Mutating a minibinder against ClpS

The target is the ATP-dependent Clp protease adaptor ClpS from Saprospiraceae.

Target sequence: MSTFSFSSYESEEVLLDETTTIDQQELIVYNDDHNTFEWVINCFVDVLRHTQEQAEQLSYMIHFTGKASVKIGSYIMLKPFKEALTDKGLSVVIS

Starting minibinder sequence: QSGWKMSPEEMRRMAERILRRLVENFKTSEGSVEEYLKLIRAIAEEFPDLARKAEEAARELRELARQQ

In silico complex, binder last:
Amino acid sequence: MSTFSFSSYESEEVLLDETTTIDQQELIVYNDDHNTFEWVINCFVDVLRHTQEQAEQLSYMIHFTGKASVKIGSYIMLKPFKEALTDKGLSVVIS
Amino acid sequence: QSGWKMSPEEMRRMAERILRRLVENFKTSEGSVEEYLKLIRAIAEEFPDLARKAEEAARELRELARQQ
Repeated sequence: MSTFSFSSYESEEVLLDETTTIDQQELIVYNDDHNTFEWVINCFVDVLRHTQEQAEQLSYMIHFTGKASVKIGSYIMLKPFKEALTDKGLSVVIS
Repeated sequence: QSGWKMSPEEMRRMAERILRRLVENFKTSEGSVEEYLKLIRAIAEEFPDLARKAEEAARELRELARQQ
């Protein structure tokens, strides 16, 4: 086997070496016992730029199912959103 | 312990608004069909008088998901 990256490049060429890693993580917000629906909705509009209608539905999902994914992206893209929402009192993780 | 509190009347009105916009929200969201169906079921269980609207939303959502 050749030492170059795609040694036996033709068989390795069949593999999707040109595929970039899809760095799709989720910004997940959990239910808590100290925020209000109004506050959480406003956080999603202000920080994540969701529409009022999307923010309302996400907050309802969190309430009834315990958590919801509120944004998808790379860790680098999500990290500032996680930090901003955490500073606003929400329970947030990147997963 | 308890989640975000809202009066039952306010929560019912919010649930009804959500059902009316749910399919449009799905079209622009990153959420899964399964999460949306779970929400619809929860609404119908919480507010039985919304069950018909919930069923309609679920049918519409499944049809949309099948087209993809």

Every structure and outcome described here comes from prediction rather than measurement.

The first mutant, W4Y, is predicted to leave binding about unchanged. In the binder's N-terminal loop, W4 hydrogen-bonds to target D32 and nestles among target residues including F37, V40, I62 and H63. Tyrosine holds none of these contacts steadily. A new hydrogen bond from binder E35 to the backbone of target S69 may compensate. The starting design remains the parent sequence, on which the next mutant is built.

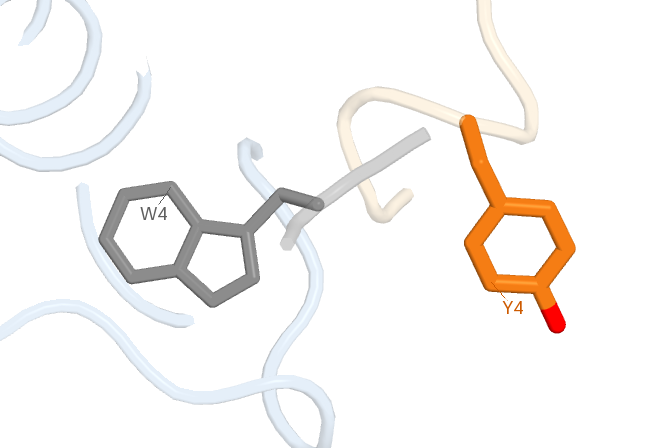
W4Y with the old binder laid onto the new pose, old side chain gray and new orange; target residues, blue in close-ups, are too distant to appear here. Throughout, dashed lines are the polar contacts of just the one model drawn; the description keeps to bonds found in a majority of the models.

M14F/E30L is expected to reduce affinity sharply. In the parent sequence, M14 on the first helix lies against target F37, E56 and Y60, while E30 in the following loop hydrogen-bonds to the backbone of target I72. The mutant cannot be placed reliably on the target. A rigid ring may fit poorly where flexible methionine sat, but neither mutation is tested alone.

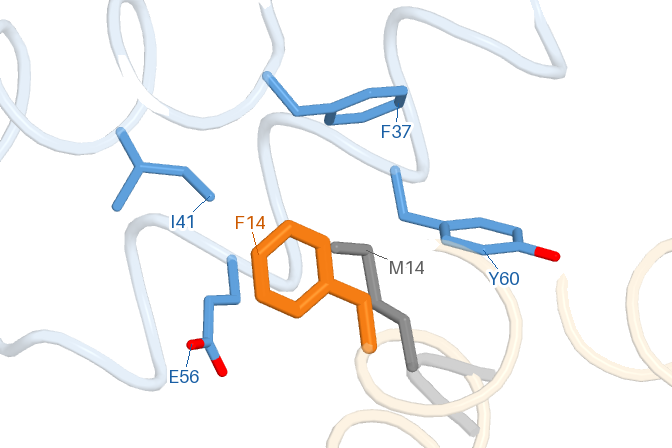
M14F with target F37, I41, E56 and Y60.

R17Q/E35M is far less likely to bind, by the model, and its bound position is uncertain. Binder R17 on the first helix forms a salt bridge with target E56, whereas E35 on the second only grazes target M61. Neutral glutamine cannot preserve the charge pair, which is a plausible cause.

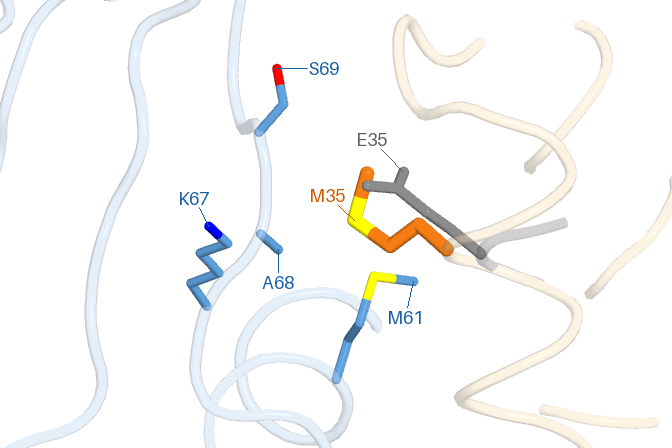
E35M with target M61, K67, A68 and S69.

R17H/E46V is predicted to be very harmful, again leaving no dependable complex to inspect. Histidine is shorter than arginine and mostly uncharged, making it a poor partner for target E56. Valine also replaces a second-helix glutamate that rests on target F64, and it favors helices less. Either mutation could be responsible.

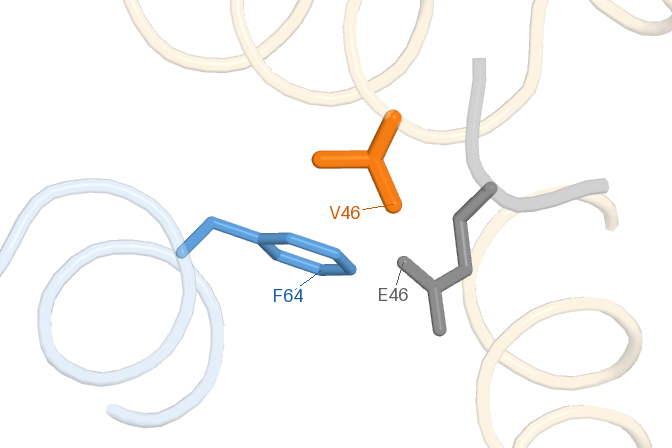
E46V beside target F64.

Q1L/E30D is predicted to be harmless but brings no gain, so it is not kept. Binder position 1 has no lasting target contact with either side chain. The shorter D30 loses the hold that E30 had on target I72, while the backbone of binder W4 gains a hydrogen bond to target H63.

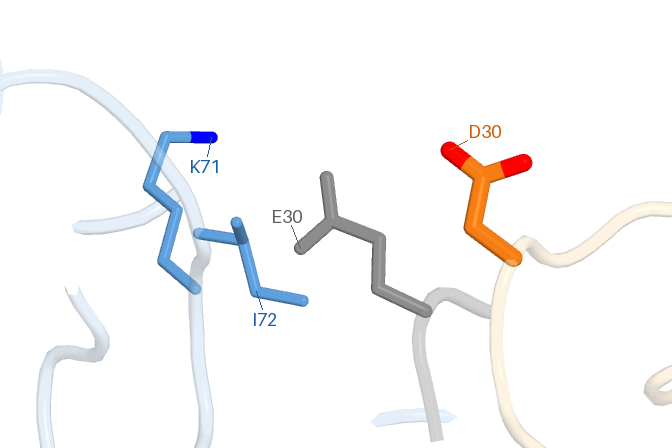
E30D with target K71 and I72.

M6L/R17Y is predicted to weaken binding greatly. Leucine in the binder's N-terminal loop keeps methionine's contact with target F37. Y17, however, trades the salt bridge to target E56 for a hydrogen bond to target E53, and binder Y36 loses its hydrogen bond to target Q57. Three mutants lacking R17 have now fared badly, which suggests that the charge pair matters, although each carries a second mutation.

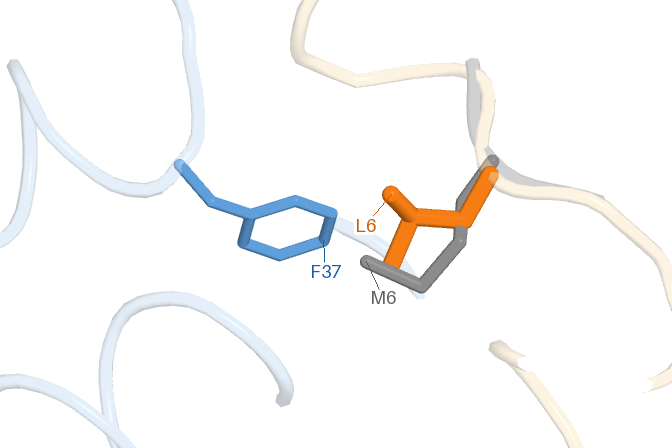
M6L beside target F37, with the old binder laid onto the new pose.

With N25F, affinity is expected to fall steeply. N25, late in the binder's first helix, hydrogen-bonds to target Q57 and, through its backbone, to target Q54. Phenylalanine leans on target E53 and Q57 but makes neither bond, and binder R21 loses its contact with E53. The ring may be too bulky for this polar stretch of target helix.

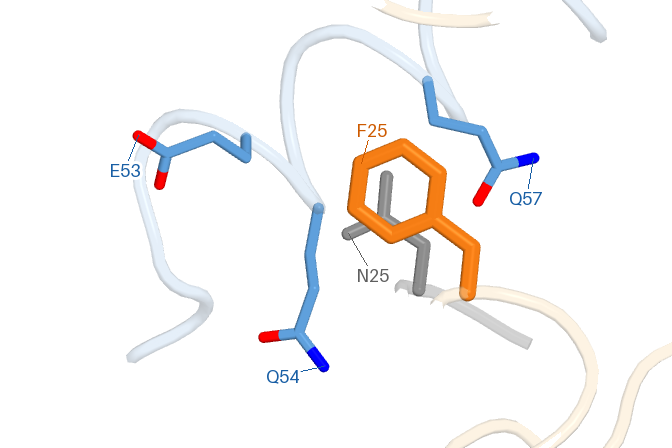
N25F with target E53, Q54 and Q57.

W4S/T28L is less likely to bind, by the model. Small, polar serine gives up the largely hydrophobic site that W4 filled, and leucine at the end of the first helix cannot reproduce threonine's hydrogen bond to target Q54. Binder Q1 picks up contacts with target N31, D32 and F37, apparently without making up the loss.

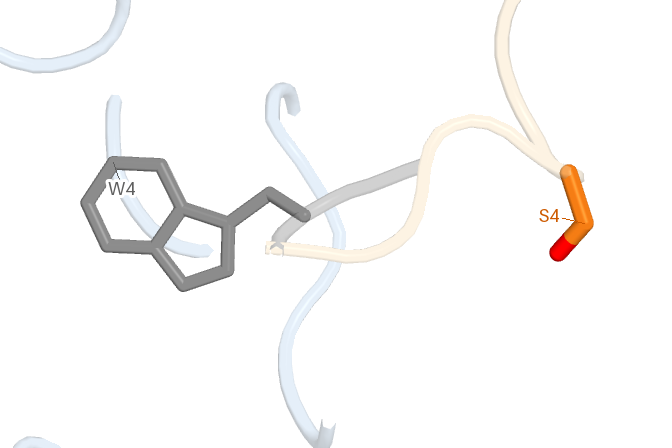
W4S with the old binder laid onto the new pose and no target residue near enough to draw.

E30R makes little difference to predicted binding and is set aside. Arginine drops the contacts with target I72, while backbone hydrogen bonds appear from binder W4 and K5 to target H63 and F37, respectively. Since both shortening and charge reversal are tolerated at binder position 30, its link to I72 looks dispensable.

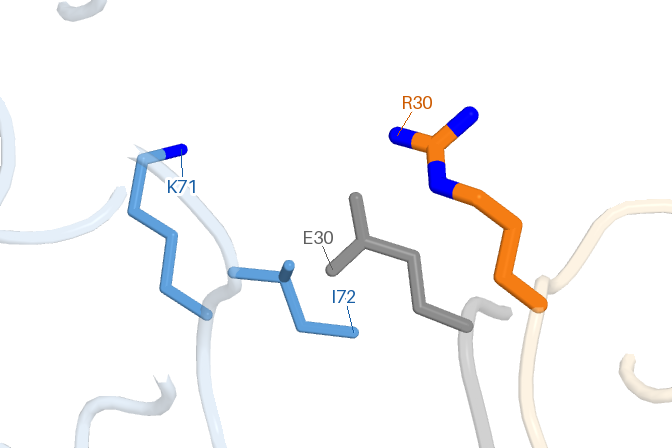
E30R with target K71 and I72.

W4F/L39M is predicted to strengthen binding and becomes the parent sequence. F4 sits among target F37, V40, S59 and I62, and its backbone hydrogen-bonds to target D32 and H63. Next door, binder K5 pairs its backbone with those of target N35 and F37. On the second helix, M39 keeps leucine's contacts with target Q57, Y60 and M61. The smaller ring may let the loop settle closer to the target, though the two mutations' contributions cannot be separated.

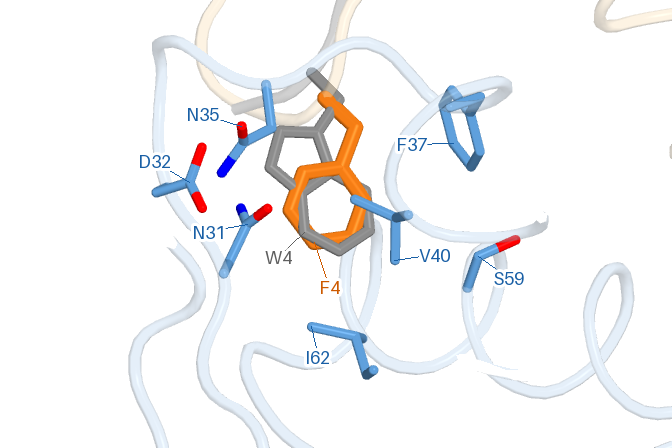
W4F with target N31, D32, N35, F37, V40, S59 and I62.

G31N is expected to enhance affinity, and it is carried forward. Glycine, in the loop between the binder's first two helices, has no stable contact with the target. Asparagine reaches target M61 and S69 and hydrogen-bonds to the S69 backbone. An amide suits the exposed backbone of a strand, and this single mutation probably gives the loop a new anchor.

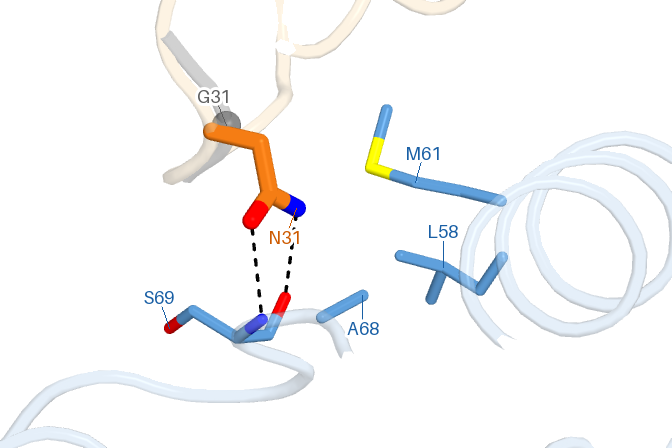
G31N with target L58, M61, A68 and S69.

A large loss of affinity is predicted for S2H/F4M. Binder position 2 only skims the target before and after, but M4 leaves the site that phenylalanine occupied and merely brushes target T36. Binder K5 also loses its hydrogen bonds to the backbone of target D33, N35 and F37. In this parent sequence, the ring seems to hold the neighboring loop in place, although H2 may share the blame.

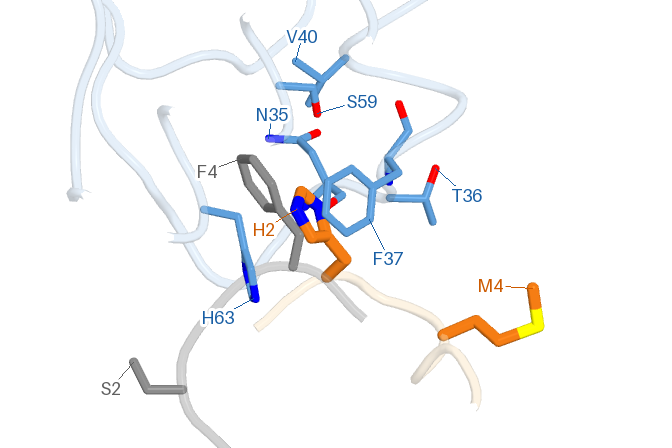
S2H/F4M with target N35, T36, F37, V40, S59 and H63, the old binder laid onto the new pose.

A15G/N25L is predicted to be helpful, and both mutations join the parent sequence. By this stage binder N25 only rests against target Q57, so it has no hydrogen bonds to the target left to lose. Leucine spreads across target E53, Q54 and Q57, and binder R21 forms a salt bridge with E53. Glycine retains little of alanine's contact with target Y60. Leucine may cover the carbon portions of these polar side chains without phenylalanine's bulk, but its effect is not isolated from that of A15G.

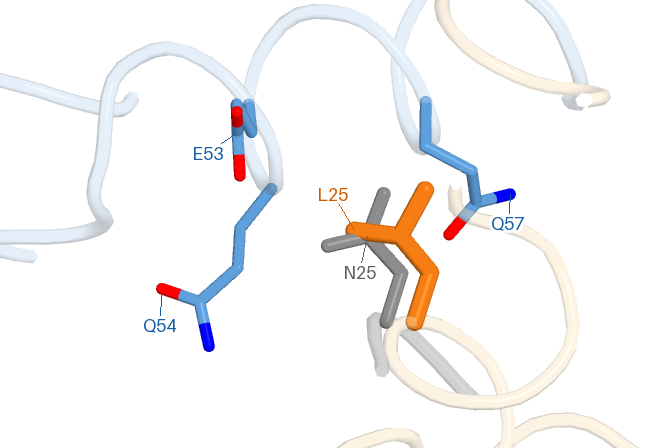
N25L with target E53, Q54 and Q57.

I18T/L25R is predicted to weaken binding. On the binder's first helix, threonine keeps isoleucine's contact with target Q57 but loses target Y60. R25 exchanges leucine's broad packing for a salt bridge to target E53. An exposed charge pair apparently does not repay the nonpolar contact lost at the two positions.

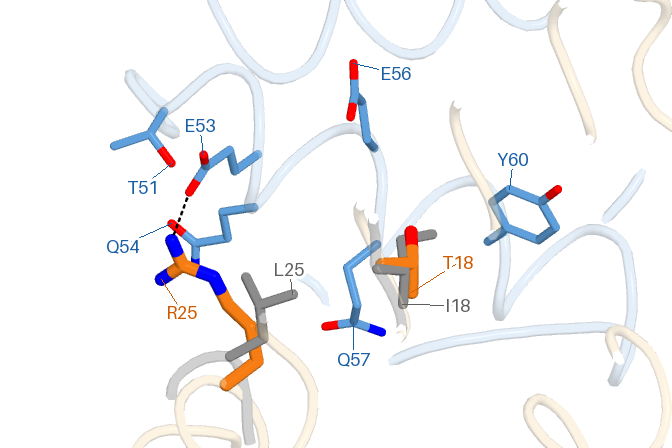
I18T/L25R with target E53, Q54, E56, Q57 and Y60.

K38E/A42G leaves expected affinity about where it was and is not adopted. Binder residue 38, on the second helix, lies against target T65 with either charge, so charge seems unimportant there. Glycine gives up most of alanine's contact with target F64 at no evident net cost.

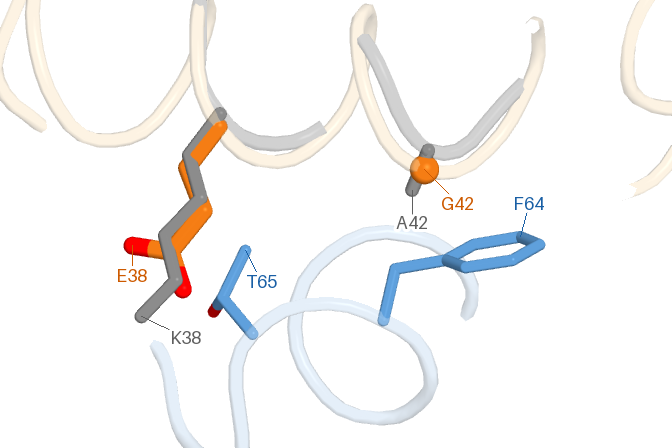
K38E/A42G with target F64 and T65.

By the model, Y36H/K38E is about as likely to bind as the parent sequence, which stays in place. Histidine on the second helix still touches target M61 but loses tyrosine's hydrogen bond and packing with target Q57. Binder E38 again meets target T65. The bond to Q57 appears optional in this setting.

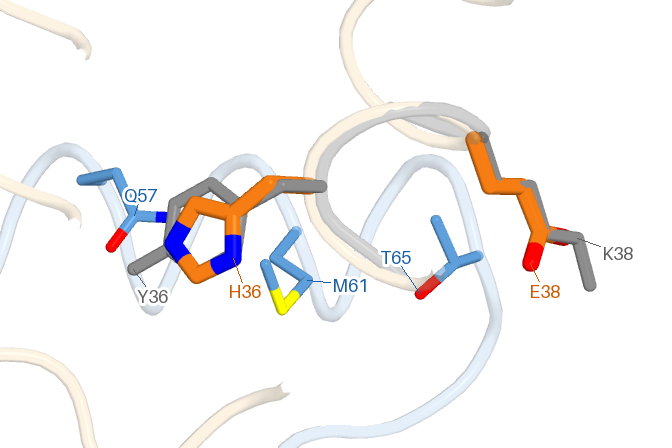
Y36H/K38E with target Q57, M61 and T65.

S2P/F26Y is predicted to be neutral and is not retained. Proline in the binder's N-terminal loop makes the same glancing contacts as serine with target N31, D33 and H63. Binder position 26, on the first helix, does not steadily engage the target with either ring.

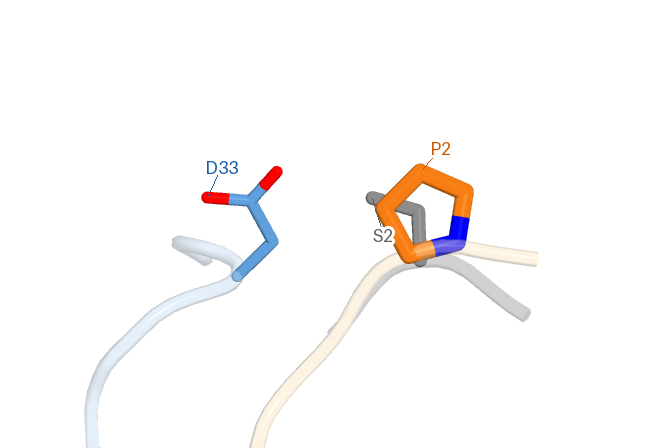
S2P beside target D33.

No real change in affinity is expected from A42G/E60R, so the parent sequence stands. Glycine again loosens the contact with target F64, while the backbone of binder G15 gains a hydrogen bond to target Y60. The binder's own position 60, on its third helix, has no lasting target contact with either charge.

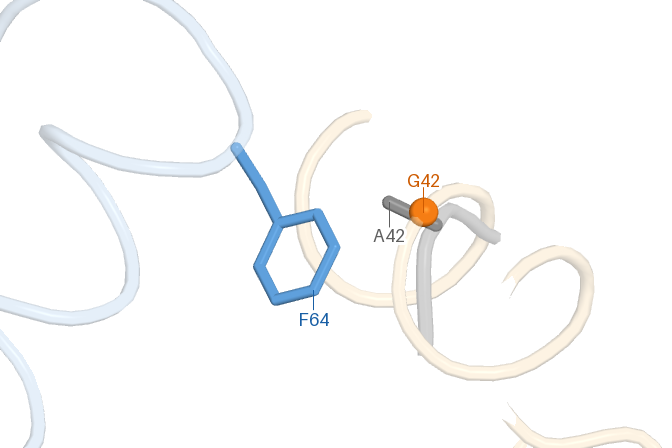
A42G beside target F64.

M39E/F47Y is predicted to be severely harmful, and no reliable bound arrangement emerges. In the parent sequence, M39 fits against target Q57, Y60 and M61, while loop residue F47 only grazes Y60. Burying a carboxylate against that largely nonpolar patch would be costly and is the likelier cause, though F47Y cannot be excluded.

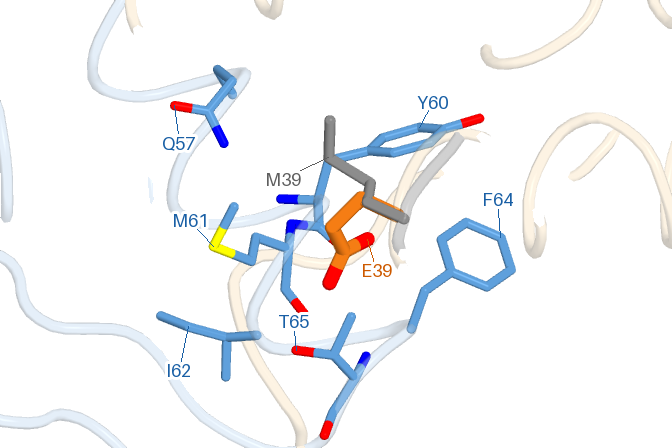
M39E laid onto the earlier design's pose, with target Q57, Y60, M61, I62, F64 and T65.

The best design overall carries W4F/A15G/N25L/G31N/L39M. It is predicted to bind far better than the starting design, and its interface is modelled with confidence.

Final sequence: QSGFKMSPEEMRRMGERILRRLVELFKTSENSVEEYLKMIRAIAEEFPDLARKAEEAARELRELARQQ

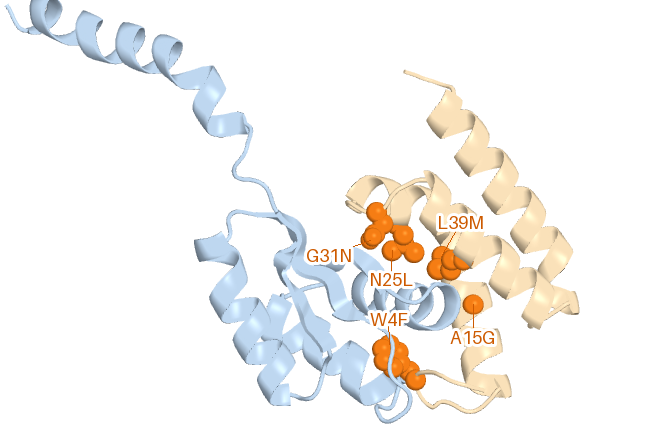
The final complex, with the target pale blue, the binder pale orange and side chains that differ from the start as orange spheres.

For this target, the predictions favor phenylalanine at binder position 4, seated among target F37, V40, S59 and I62, with the adjacent binder backbone hydrogen-bonded along target D32 to F37. They favor nonpolar side chains around target Y60, supplied by binder M11, M14, I18, M39 and I43. Beside that patch, arginines at binder positions 17 and 21 pair with target E56 and E53, and leucine suits binder position 25. Asparagine at binder position 31, bonded to the backbone of target S69, is the one gain traced to a single mutation.

The predictions argue against phenylalanine at binder position 25. On the less direct evidence of double mutants, they also discourage replacing binder R17, or using serine or methionine at 4, phenylalanine at 14, threonine at 18, arginine at 25 or an acid at 39. Binder positions 1, 26, 30, 36, 38, 42 and 60 each tolerate some change, but show no predicted benefit from it.